User: The target is a HIT domain-containing protein: MPCVFCSIASGDLPAHWVARAPDAMAFLPLPASALAPGHTLVVPREHSAGVHDATPAAFTAAGLMIQRVARAMKVALGASGVCVLNASGPGSGQSVAHLHFHVVPHWEDDEYFAWPEPSGRRLEGDLAQALSDAVDA
The starting binder is an 80-residue minibinder: MSEAIKEWILDFVEYELEELEPENPEPEVPMRLTRAAARELAEFLKARGLIVRVEGDDAEDRPADEKEEVTVIVRRKPKN
Where do they meet?

Expert: Mostly near the target's N-terminus. On binder helix 1, W8 sits among hydrophobic target side chains, while F12 covers target P14, A15 and H16. On binder strand 1, M31 and L33 meet target P14 and L13, and T34 hydrogen-bonds to target G11 and D12. All structures and binding outcomes here are computed, not measured.

User: With that as the baseline, what does I5L/W8Y do?

Expert: It scores about level, so the baseline stays. Binder L5 trades target M1 and L13 for V4. The smaller Y8 ring loses target F5 and F27 but keeps a hydrogen bond to the P14 backbone, suggesting that tyrosine can do much of tryptophan's job.

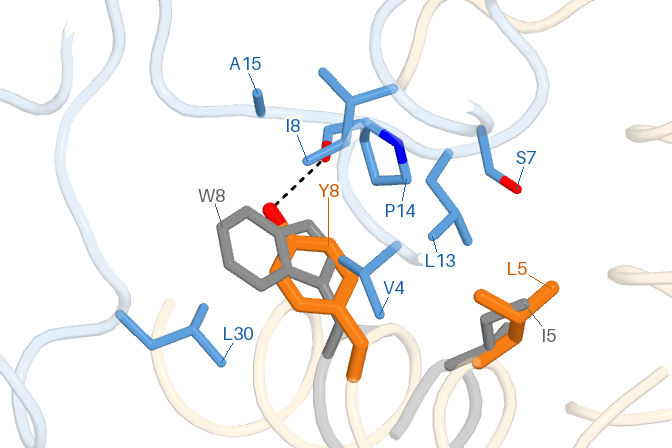
I5L/W8Y near target V4, I8, L13 and P14, with old side chains gray, new ones orange and target residues blue. These views use one predicted model apiece and draw its polar contacts as dashes; the discussion ignores those that don't recur across predictions.

User: And W8Y/Y15D?

Expert: This scores far below the baseline. Binder Y15 lies against target H16 and P31, and aspartate swaps that ring for a short, charged group. The variant has no reliable placement, leaving the cause uncertain.

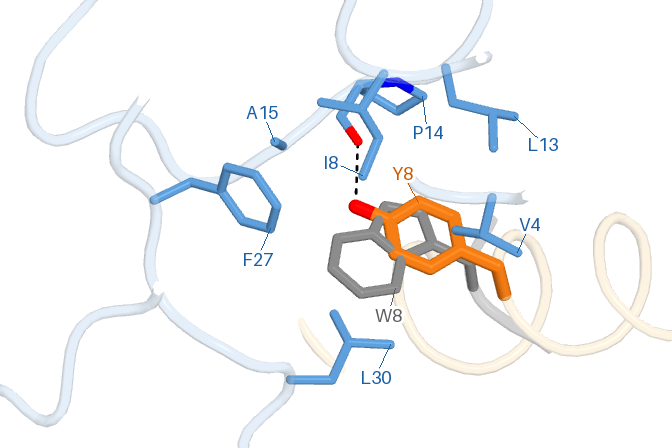
W8Y beside target I8, L13, F27 and L30.

User: How does I5M/F12W fare?

Expert: It is far inferior by the score. Tryptophan may be too bulky for binder F12's place on target P14 to H16, but no dependable complex emerges, and methionine could also contribute.

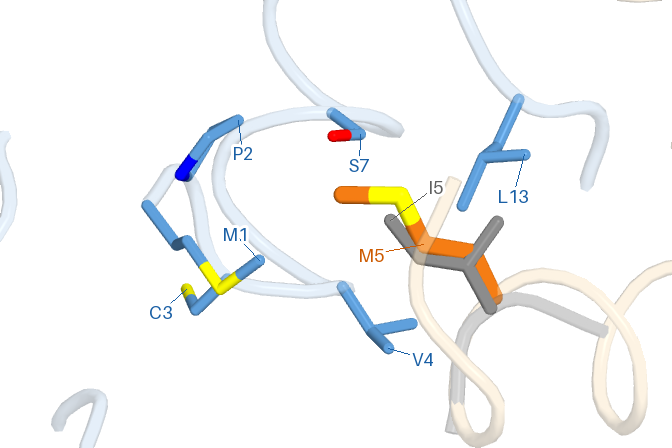
I5M near target M1, V4 and L13.

User: What about I9V/E69V?

Expert: It scores far below the baseline. Valine shortens binder I9, which rests on target P14, and removes the charge of E69, a strand 3 residue grazing target G11. Without a trustworthy pose, neither can be blamed.

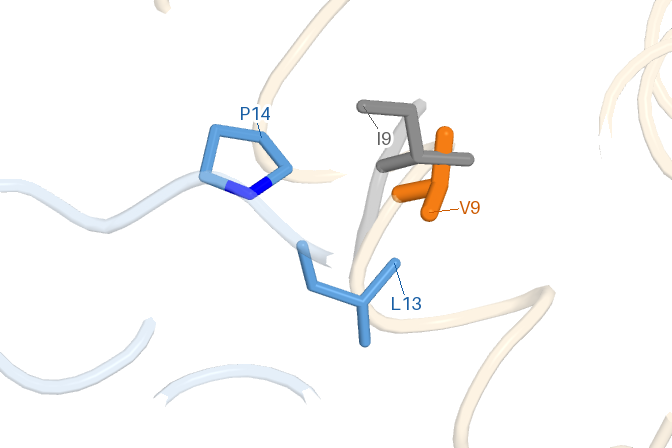
I9V beside target L13 and P14.

User: And F12M/L33R?

Expert: By the score, it is greatly inferior. The binder gives up a ring over target P14 and puts a charge where leucine meets target L13. Both plausibly disrupt nonpolar packing, though the new arrangement is unresolved.

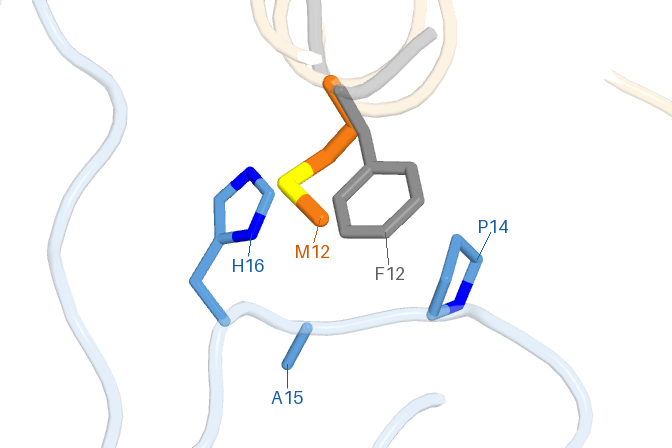
F12M with target P14, A15 and H16.

User: What happens with D11A/L33R?

Expert: The design scores below the baseline. Binder A11 still touches target L30, while R33 exchanges packing against target L13 for a hydrogen bond to the D12 backbone. Binder M31 loses target P14, and T34 loses its backbone bond to target G11, suggesting a displaced strand.

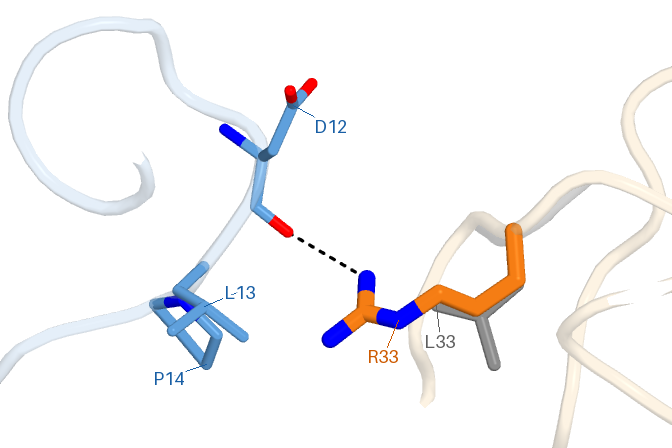
L33R near target D12, L13 and P14, with the old binder laid onto the new pose.

User: And W8Y/V74I?

Expert: It is inferior by the score. Binder V74, on strand 3, has no lasting contact with the target, and the variant's position is uncertain, so contacts do not explain the drop.

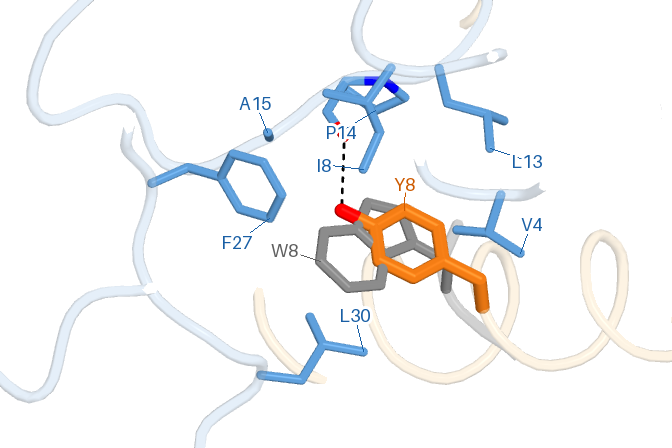
W8Y among target V4, I8, P14 and F27.

User: How about D11E/E16D?

Expert: This design scores above the baseline and replaces it. Both binder residues keep their charge and partner: E11 lies against target L30, and D16 hydrogen-bonds to target H16. The new lengths may fit better, although binder Y15 loses target H16 and binder L41 loses target L13.

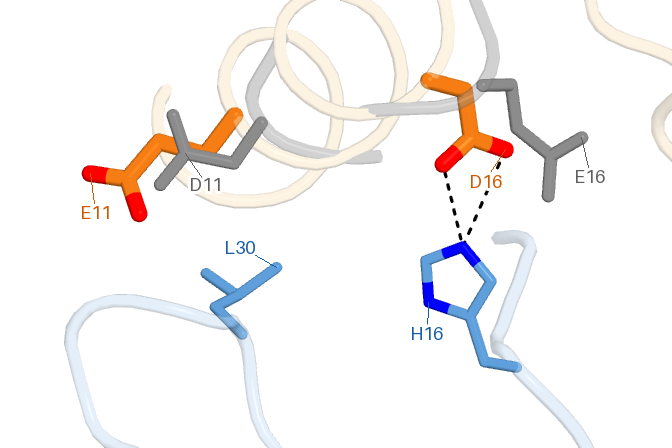
D11E/E16D beside target H16 and L30.

User: What does F12L/D16S do?

Expert: It scores far below the new baseline. It removes both a ring and a carboxylate from around target H16. Leucine and serine may be poor stand-ins, but their contacts cannot be reliably assigned.

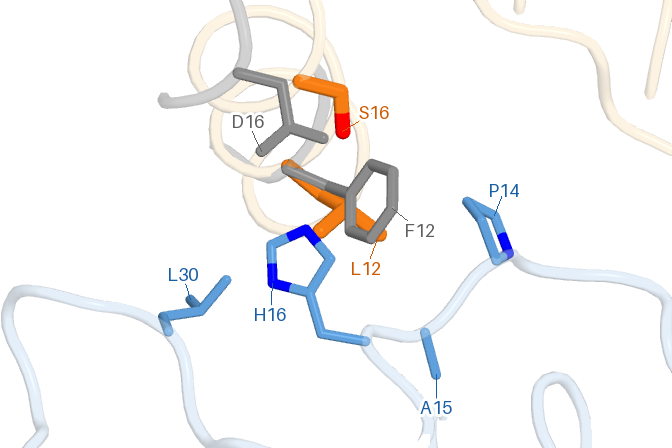
F12L/D16S near target P14, A15 and H16.

User: And S2L/L33F?

Expert: That pair is far inferior by the score. Binder position 2, in a loop, still only brushes target M1. F33 keeps target L13 but loses the P14 contact that leucine has in this baseline, and binder T34 loses its backbone bond to target G11. The larger ring may push the strand away.

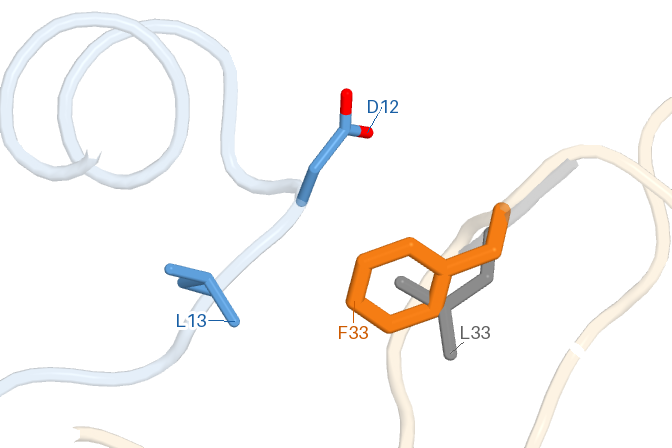
L33F near target D12 and L13, with the old binder laid onto the new pose.

User: What about I5R/E11D?

Expert: It scores below the baseline. Binder positions 5 and 11 still meet target L13 and L30, respectively, so contacts leave this unexplained. Arginine's charge may suit a leucine neighbor poorly, or the shorter acid may pack less well.

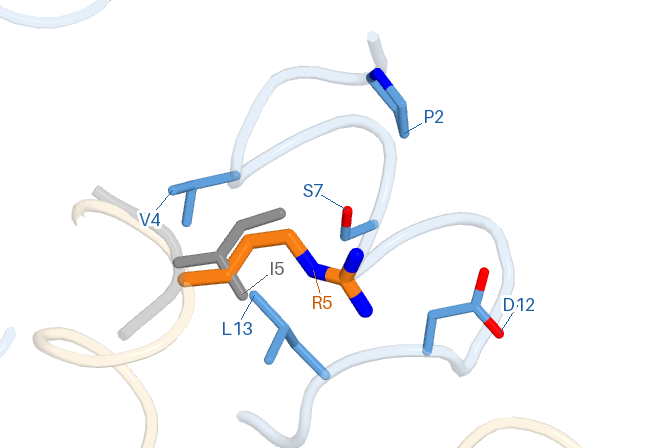
I5R near target V4, S7 and L13.

User: And F12N/L33H?

Expert: The score puts it far below the baseline. Two hydrophobic binder residues flanking target P14 become polar, probably making them costlier to bury. No convincing complex is predicted.

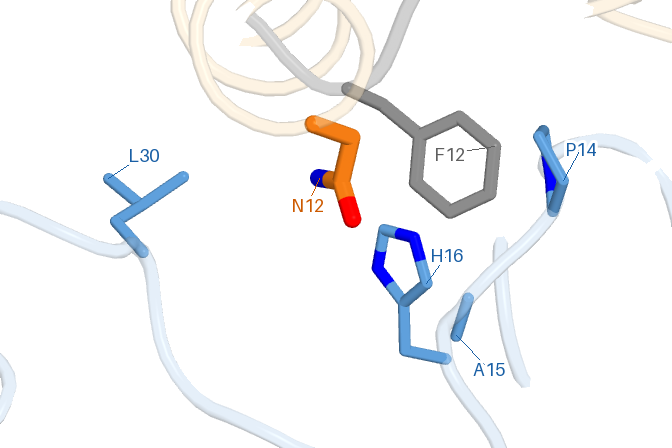
F12N beside target P14, A15 and H16.

User: How does M31I/E69N compare?

Expert: It is far inferior by the score. Branched isoleucine may fit target P14 less readily than flexible methionine, while E69N neutralizes a binder residue at the rim. The pose is too uncertain to say more.

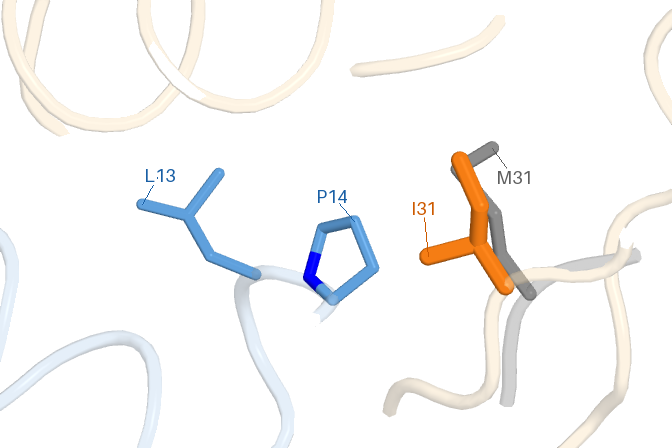
M31I near target L13 and P14, with the variant laid onto the earlier pose.

User: And W8I/A37R?

Expert: It scores far below the baseline. Isoleucine lacks binder W8's broad ring and its hydrogen-bond donor for the target P14 backbone. Arginine may crowd the spot where binder helix 2 meets target D12, despite the complementary charge. Neither idea has a reliable structure behind it.

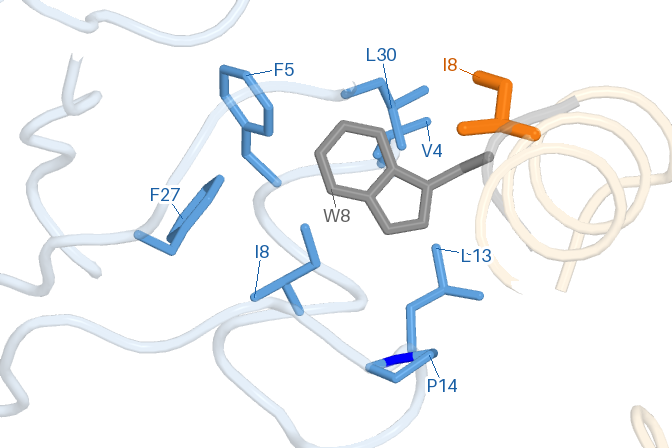
W8I among target V4, F5, I8 and F27, with the variant laid onto the earlier pose.

User: What about W8Y/I9A?

Expert: Superior by the score, this becomes the baseline. Binder Y8 keeps target V4, I8, L13 and L30, losing F5, F27 and the P14 hydrogen bond. Binder A9 leaves target P14 and just skims L13. Meanwhile, binder F12 gains target L30 and binder I5 gains target S7. Since other W8Y designs bring no gain, a smaller neighbor may help the helix settle, though their backgrounds also differ.

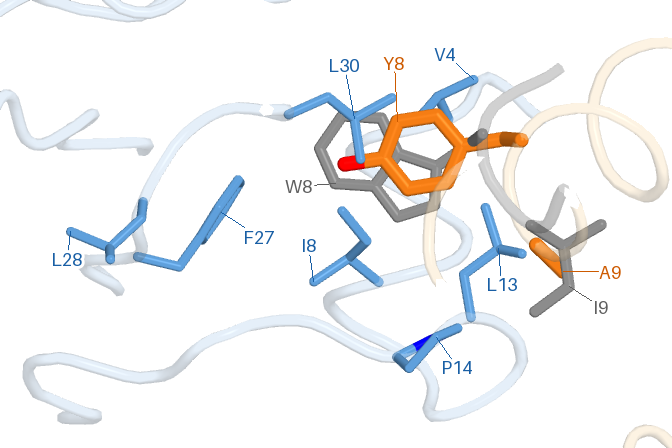
W8Y/I9A among target V4, I8, L13 and L30.

User: And I5R/A37P?

Expert: It scores far below that baseline. Proline may distort binder helix 2 next to target D12, and arginine adds charge where isoleucine meets target S7 and L13. Where this variant sits is unclear.

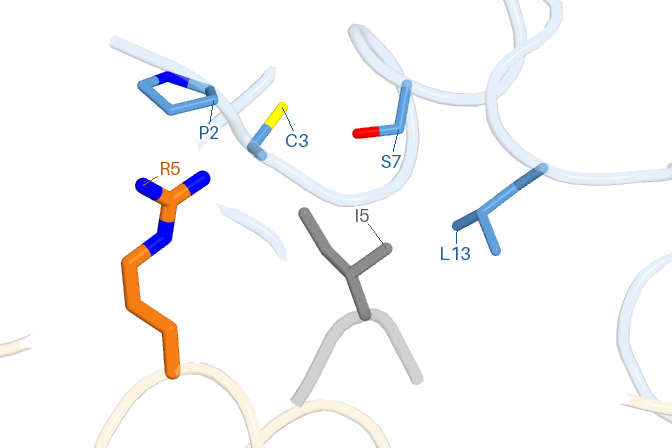
I5R near target S7 and L13, with the variant laid onto the earlier pose.

User: How does I5A/Y15S fare?

Expert: It scores above the baseline, and both substitutions are kept. Binder A5 loses target S7 but retains L13, and S15 still touches target P31. Binder Y8 now rests against target P14 and hydrogen-bonds to its backbone, perhaps because smaller side chains let the helix seat better.

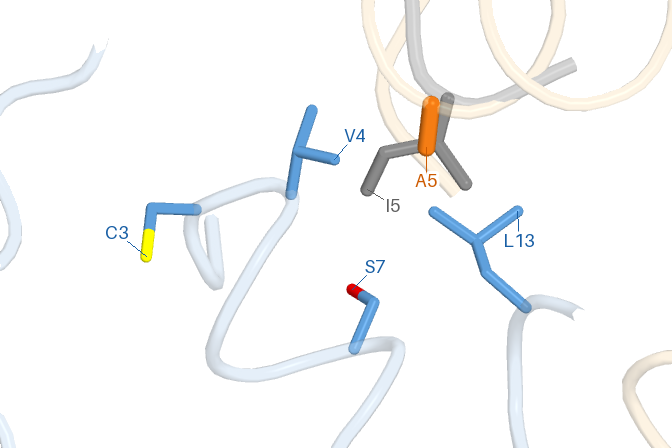
I5A near target V4, S7 and L13.

User: Which design is best overall?

Expert: The one carrying I5A/W8Y/I9A/D11E/Y15S/E16D, which scores far above the start and has a confidently predicted interface.
Its sequence is: MSEAAKEYALEFVESDLEELEPENPEPEVPMRLTRAAARELAEFLKARGLIVRVEGDDAEDRPADEKEEVTVIVRRKPKN

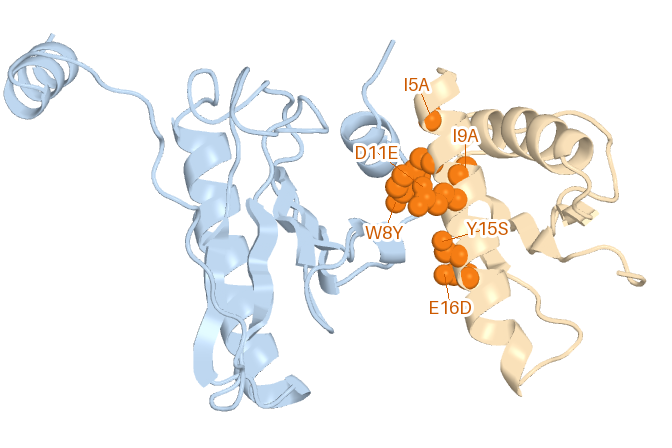
The final complex, with the target pale blue, the binder pale orange and side chains that differ from the start as orange spheres.

User: What does this target want from a binder?

Expert: The predictions favor two aromatic residues on binder helix 1. Y8 fits among target V4, I8, L13 and L30 and donates a hydrogen bond to the P14 backbone, while F12 covers target P14 to H16. Around them, the preferred combination has small side chains at binder positions 5, 9 and 15, glutamate at 11 against target L30, and aspartate at 16 bonding to target H16.

They also favor keeping binder M31 and L33 as nonpolar partners for target L13 and P14, T34 bonded to target G11 and D12, and a small A37 beside target D12.

Designs that replace binder F12, put an aromatic or charged residue at 33, remove the ring at 8, or introduce arginine at 5 all score lower, as do those with isoleucine at 31 or arginine or proline at 37. Because every substitution comes paired with another, these preferences remain inferences about predicted binding.